Antibody design review for a HicB family antitoxin

This site posed a problem of mixed chemistry. Acidic side chains, which are costly to take out of water, lay among hydrophobic and polar groups on strands, loops and helices, and an antibody Fv had to accommodate them all. The target was a type II toxin-antitoxin system HicB family antitoxin from the Terrabacteria group. All structures and binding effects described here were computed, and none was measured.

Target sequence: MSNYRYTIILHPDQEEGGYTVTVPALPGCITQGDTMDEAIAMAKDAIRLHIESLIAEGQPVPQEDEPPQAITIDVAA

Starting Fv: VH: EVQLVQSGAEVKKPGSSVKVSCKASGGRISSYIISWVRQAPGQGLEWMGVIVPNINIINYAQKFQGRVTITADESTSTAYMELSSLRSEDTAVYYCARLYLGYSGYSYFDYWGQGTLVTVSS VL: NFMLTQPHSVSESPGKTVTISCTRSSGKSPLRDVQWYQQRPGSAPTTVIYDDSKRPSGVPDRFSGSIDSSSNSASLTISGLKTEDEADYYCQSSDIIKARIVFGGGTKLTVL

This is the structural model for those sequences.
Amino acid sequence: MSNYRYTIILHPDQEEGGYTVTVPALPGCITQGDTMDEAIAMAKDAIRLHIESLIAEGQPVPQEDEPPQAITIDVAA
Amino acid sequence: EVQLVQSGAEVKKPGSSVKVSCKASGGRISSYIISWVRQAPGQGLEWMGVIVPNINIINYAQKFQGRVTITADESTSTAYMELSSLRSEDTAVYYCARLYLGYSGYSYFDYWGQGTLVTVSS
Amino acid sequence: NFMLTQPHSVSESPGKTVTISCTRSSGKSPLRDVQWYQQRPGSAPTTVIYDDSKRPSGVPDRFSGSIDSSSNSASLTISGLKTEDEADYYCQSSDIIKARIVFGGGTKLTVL
């Protein structure tokens, strides 16, 4: 049994509500959910499928050695 | 209700460019994942690329890399596909379609534009 | 080289059952998350099956989909064929690693 840890980013969807989720270590792994809980569940499923596909194709599974950080800053322009 | 309305048919010369529009209603284009798919006469469906406007992700099919540009304009709720250096084999109906990302990570096109015929002839 | 292969054409009589295959031609990943689209002449495609076997609202239950892992293929089955079912049918899946959409070559269904 392998346990993988990935950072996800939840992008609010202002038009339909909910979130679009991206996974920095797995480019192209994108999903959506109507609530934060659903978006997290969808992200887990999408990540699992992505890892299974990588393993089946004999490709390395990317690791996050150091989790990315998100910082909000103010910039005058 | 989601609707995708495309621009009208075009006739182009080889070597020119075409820009097809896809106007979204029932929501804003920034909330949609939009793909472009073409179909040459008597041929099958061919995926060209996708845009995820709210997070600025664009991915092109390898065949069209370098000739296709997909964009979205939030102010007009419109997506665009521009194909350059046109050849006679680019004659096709061009569709925009909304990509639905399902619960288990699957994806399918739940709404399609009506299609735009682009004819490339000398 | 991820490709989906369909028969070029199939035909069958009204009231009968037809099955259209969709086979992944390369790679070691199992075929999954298969969609099916119906396209009548002069019209945009419409979804008849998604997520291997689910029907959108309004699609009759005589349309069904399945996956066969051992042959790495998907099937669209249409029972009780009607003349209005005469159309082109496309399967679709995704190359998850490359984040690309893949369509089958299409199958022309003739109802005779």

Numbering is sequential along each chain, and binder residues are labelled heavy or light. In the starting model, the heavy chain mainly met the target's strands and the acidic stretch of D13, E15 and E16. The light chain lay along the target helix running through L49 to E57.

The first candidate, light R32→A + light I96→Q, gave a predicted interface that was plausibly less stable. Light R32 had rested on target L49 and formed a salt bridge with target E52, while light I96 had leaned on target H50. Losing a charge pair and hydrophobic surface could explain the result, but the candidate could not be placed reliably, and neither change was tested alone.

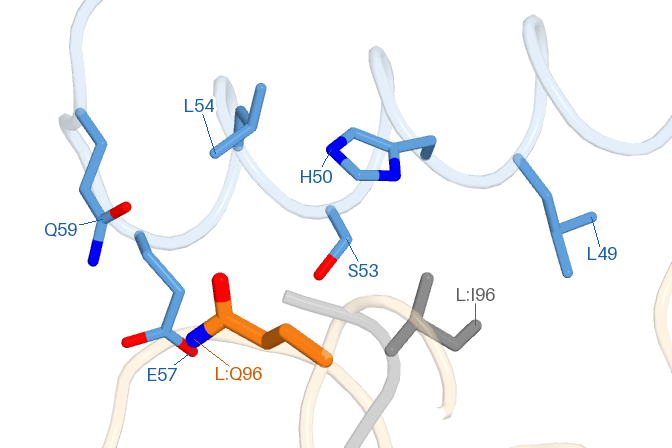
Light I96→Q near target H50, S53 and L54, with the old side chain gray, the new one orange and target residues blue. In every panel, a dashed line is a polar contact in that particular model; the text counts only contacts that most of the models share.

Heavy R28→E + heavy Y103→F was a predicted setback. Heavy R28 had paired with target E15, so glutamate probably replaced attraction with repulsion. Heavy Y103, which had lain against target M42, lost only its hydroxyl. No dependable structure emerged to help separate these effects.

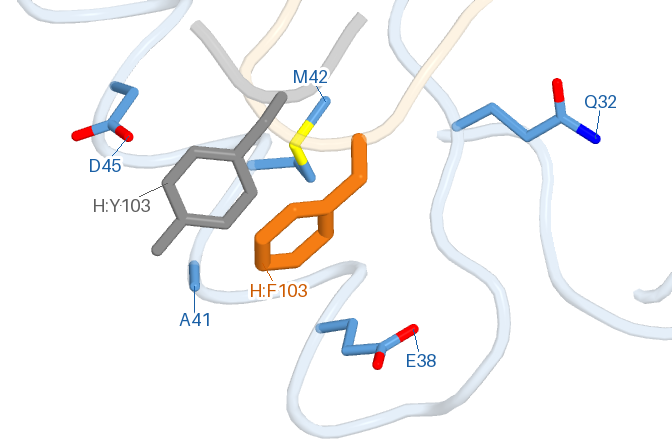
Heavy Y103→F near target E38, M42 and D45.

In silico, heavy S31→N + heavy G102→M lowered affinity for the target. Heavy S31 had hydrogen-bonded to target D13 and touched target E16, while heavy G102 had only grazed target T31 and M42. Both replacements were larger and may have crowded the interface, although the binding geometry was too uncertain to tell.

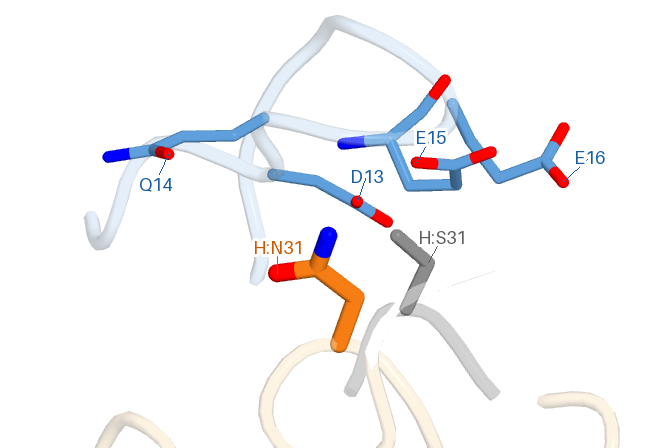
Heavy S31→N near target D13, E15 and E16.

Per the model, binding after heavy S31→D moved downward relative to the running best, still the starting design. This candidate also lacked a trustworthy pose. A carboxylate in place of the serine hydroxyl would probably have lost the hydrogen bond and repelled target D13 and E16.

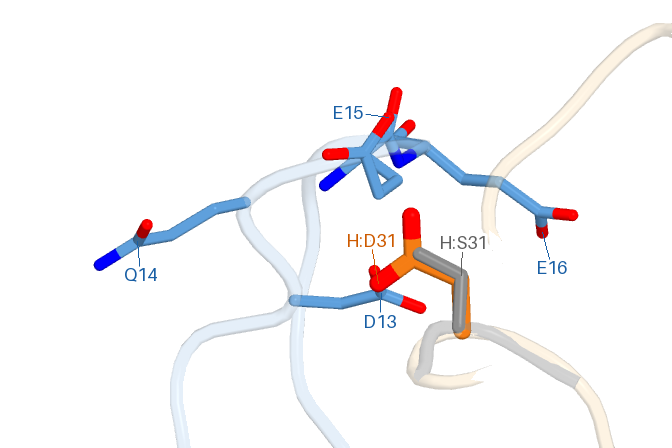
Heavy S31→D, laid onto the earlier design's pose, near target D13, E15 and E16.

After heavy N54→R, the modelled interface was plausibly far more stable, and this candidate became the running best. The asparagine had only brushed target H11, P12 and T20. Arginine reached target D13, packing against it and forming a salt bridge, so its length and charge probably both helped. Contacts also shifted elsewhere: heavy Y100 met target Q32, the heavy G102 backbone hydrogen-bonded to target T31, heavy Y103 moved from target M42 to L49, and heavy I57 left target I30.

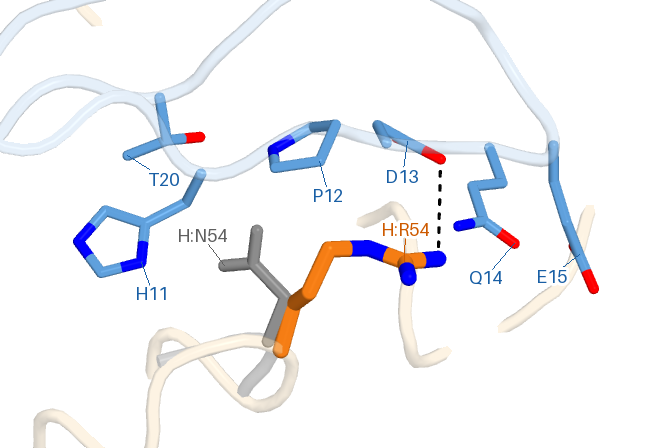
Heavy N54→R near target H11, P12, D13 and T20.

Heavy Y32→F + heavy Y103→R was a predicted improvement, and both changes were carried forward. Heavy R103 kept the tyrosine's contact with target L49 and added packing and a salt bridge with target D45. Arginine suits such neighbours, having a nonpolar stem and a charged tip. Heavy position 32 had no stable contact before or after, which made the arginine the likelier contributor, though this candidate did not isolate it.

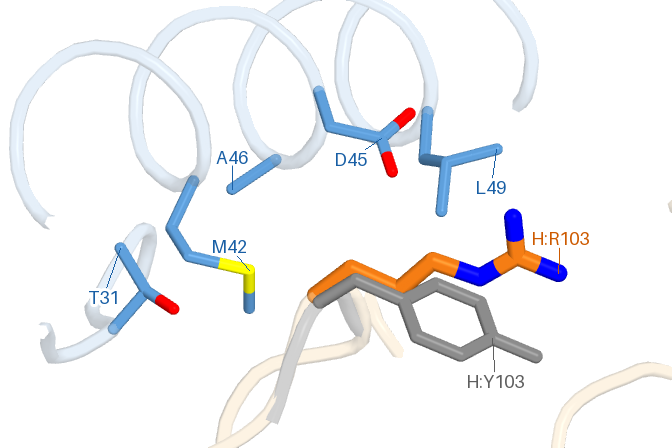
Heavy Y103→R near target M42, D45 and L49.

In silico, light I97→V left affinity about the same, and it was not retained. Isoleucine had contacted target S53, L54 and E57. The shorter valine gave up target E57 but kept the rest, and light I96 gained a contact with target S53. A slightly smaller branched side chain was apparently enough here.

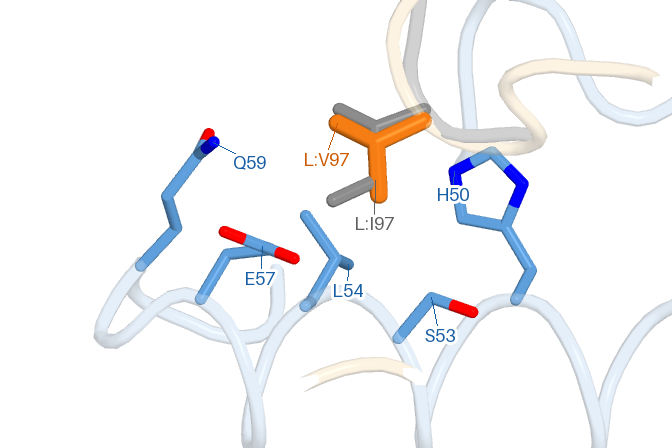
Light I97→V near target S53, L54 and E57.

Modelled binding after heavy L99→E + heavy Y100→L moved sharply downward from the running best. Heavy position 99 made no steady target contact in either form, and the new leucine lost the tyrosine's hold on target Q32. Heavy R103 came away from target D45 and L49, while heavy I57 returned to target I30. Either the added charge or the missing ring may have rearranged CDR-H3.

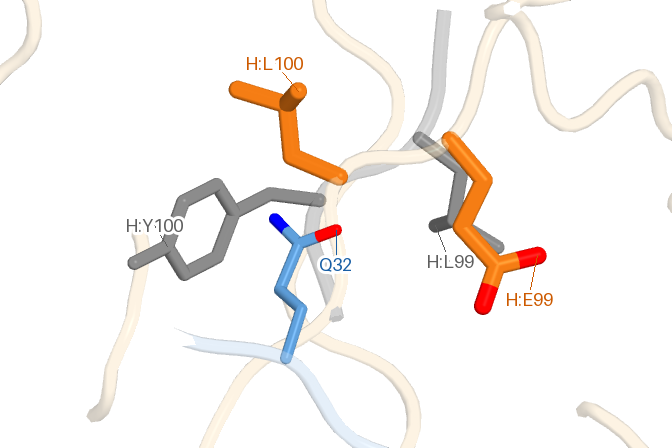
Heavy L99→E + heavy Y100→L, shown with target Q32.

The computed interface after heavy Y106→F was plausibly less stable. The ring still sat on target I30, so the local contact did not explain the loss. However, the salt bridges from heavy R103 to target D45 and from light R32 to target E52 disappeared, and heavy R103 picked up target M42. The hydroxyl may have helped position the surrounding loops.

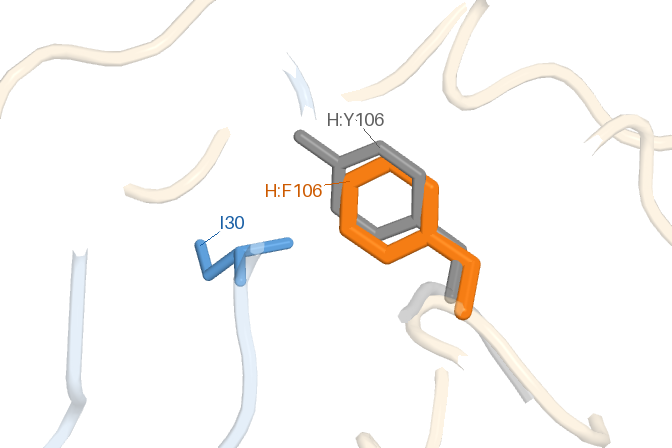
Heavy Y106→F beside target I30.

Heavy I33→Y was a large predicted setback. In the running best, the isoleucine only skimmed target Q32. Tyrosine formed a hydrogen bond to target T20, while heavy R54 lost its own bond to that residue. The bulky ring may have intruded on the arginine, so that the new bond merely displaced an existing one.

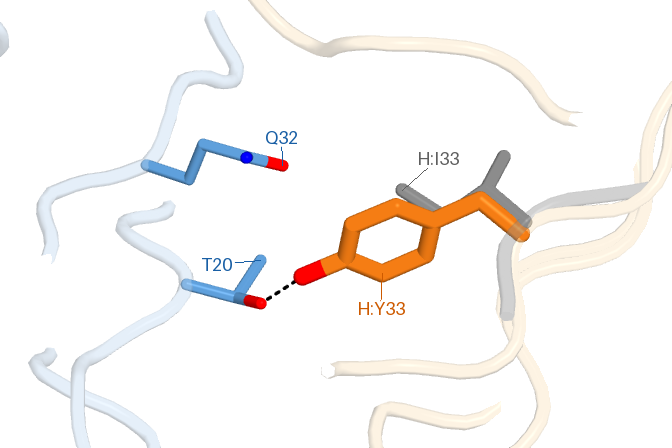
Heavy I33→Y near target T20 and Q32.

In silico, heavy R103→W lowered affinity greatly. Tryptophan settled on target M42, giving up the salt bridge to target D45 and the packing on target D45 and L49. The heavy G102 bond to target T31 also went, and heavy I57 replaced heavy Y106 on target I30. A large neutral ring could not pair with the acid and seemingly displaced the loop.

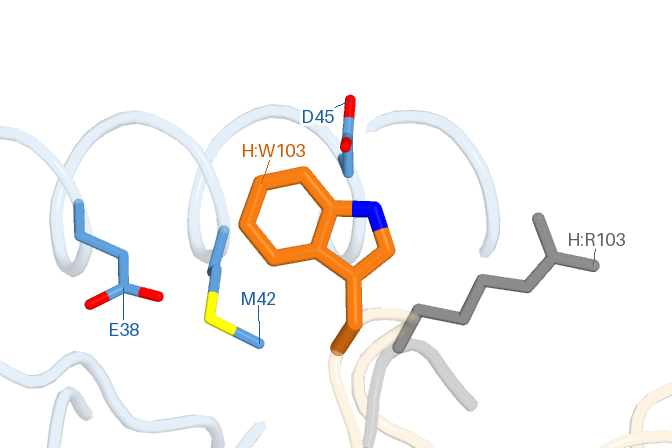
Heavy R103→W near target E38, M42 and D45, with the old binder laid onto the new pose.

Per the model, heavy G105→K sent binding steeply downward. Glycine had been in marginal contact with target I30, and lysine only grazed target L49. Heavy R103 gained a salt bridge to target E38 but stopped packing on target D45, and heavy I57 met target I30. The hydrogen bonds from heavy R54 to target T20 and heavy G102 to target T31 were lost. The loop probably needed glycine's small size or flexibility more than another positive charge.

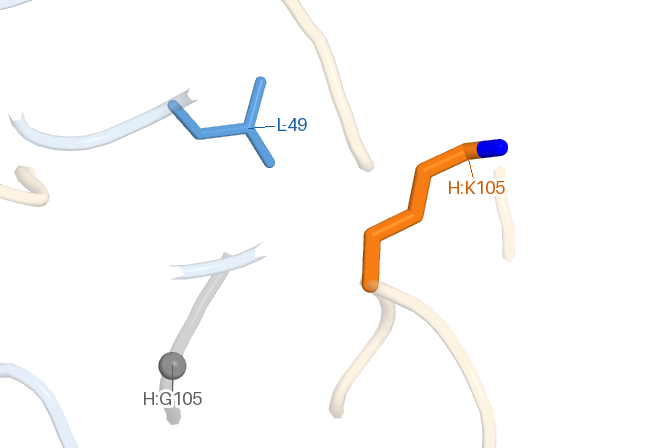
Heavy G105→K near target L49, with the old binder laid onto the new pose.

After heavy L101→H + light R32→I, the predicted interface was plausibly much less stable. Leucine had spanned target I30, T31 and Q32, whereas the more polar histidine kept only target Q32. Light I32 still touched target L49 but could not pair with target E52. Heavy G102 lost its bond to target T31 and heavy R103 lost target D45. New packing by heavy I33 on target Q32 and heavy I57 on target I30 apparently did not compensate. Either change could have been responsible.

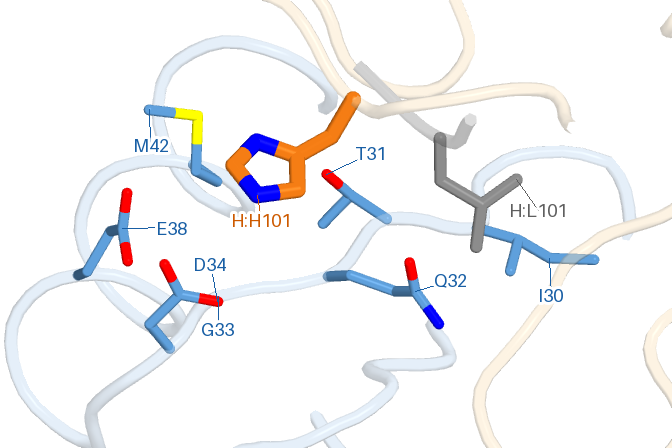
Heavy L101→H near target I30, T31 and Q32.

Heavy R103→G amounted to a major computed setback. The arginine's contacts with target D45 and L49 gave way to backbone hydrogen bonds with target T31 and A46. Light I96 reached target L49, and heavy I57 again replaced heavy Y106 on target I30. Since both a larger and a smaller neutral residue fared badly, arginine's combination of charge and reach seemed to matter.

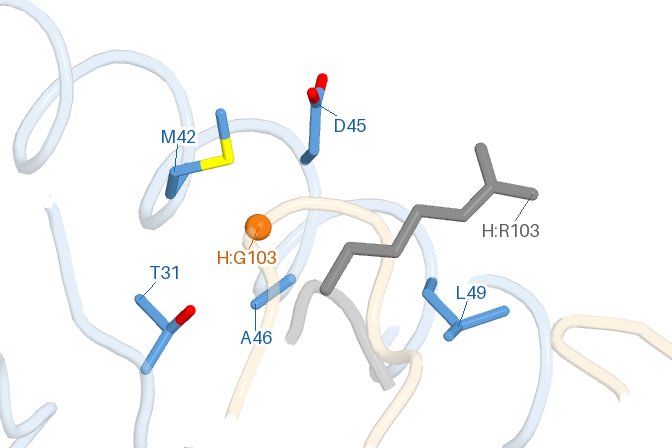
Heavy R103→G near target T31, D45, A46 and L49.

In silico, heavy S104→V + light G27→V reduced affinity substantially. The serine's faint contact with target L49 vanished. Light V27 packed against target E57, which glycine had hardly reached, while light R24 lost its salt bridge to that acid. Heavy R103 shifted its packing from target D45 and L49 to M42. Either branched side chain may have distorted its loop.

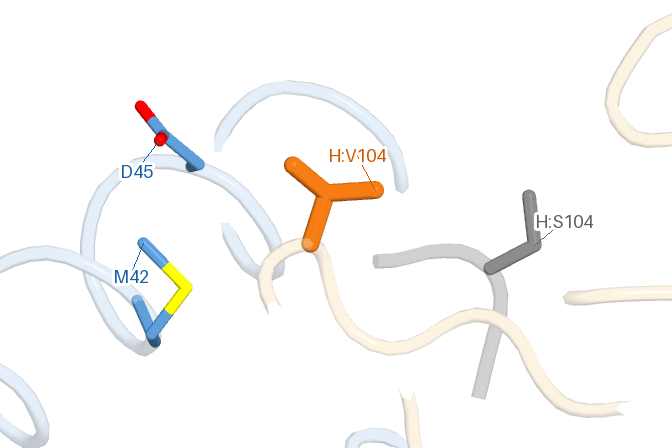
Heavy S104→V near target M42 and D45, with the old binder laid onto the new pose.

The best design overall carried heavy Y32→F + heavy N54→R + heavy Y103→R. It was predicted to bind far better than the start, with moderate confidence in the modelled interface.

Final Fv: VH: EVQLVQSGAEVKKPGSSVKVSCKASGGRISSFIISWVRQAPGQGLEWMGVIVPRINIINYAQKFQGRVTITADESTSTAYMELSSLRSEDTAVYYCARLYLGRSGYSYFDYWGQGTLVTVSS VL: NFMLTQPHSVSESPGKTVTISCTRSSGKSPLRDVQWYQQRPGSAPTTVIYDDSKRPSGVPDRFSGSIDSSSNSASLTISGLKTEDEADYYCQSSDIIKARIVFGGGTKLTVL

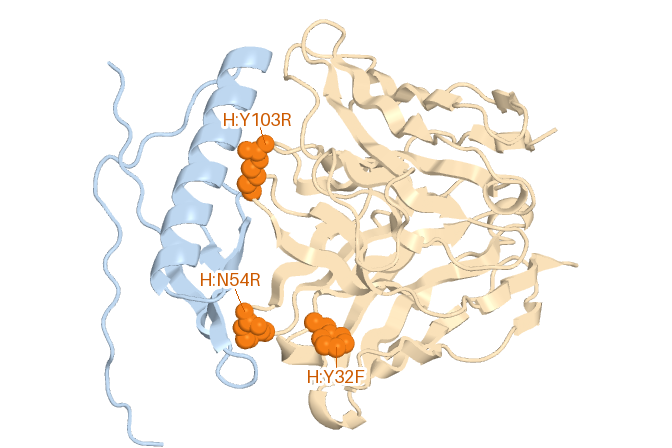
The final complex, with the target pale blue, the binder pale orange and side chains that differ from the start as orange spheres.

The predictions favored arginines placed within reach of the target's acids: heavy R54 at target D13 and heavy R103 at target D45 most clearly, alongside heavy R28 at target E15, light R32 at target E52 and light R24 at target E57. They favored aromatic or aliphatic packing from heavy Y100, L101 and Y106 across target I30 to Q32, with the hydroxyl of heavy Y106 kept. Branched hydrophobic residues at light 96 and 97 covered the helix, and valine served about as well at light 97. Small residues were preferred in the heavy loops, with serine at 31, glycine at 105 and, less certainly, glycine at 102. The predictions argued against acids facing the target's acidic stretch, a bulky ring at heavy 33, and new contacts or charges gained at the cost of the existing CDR-H3 fit.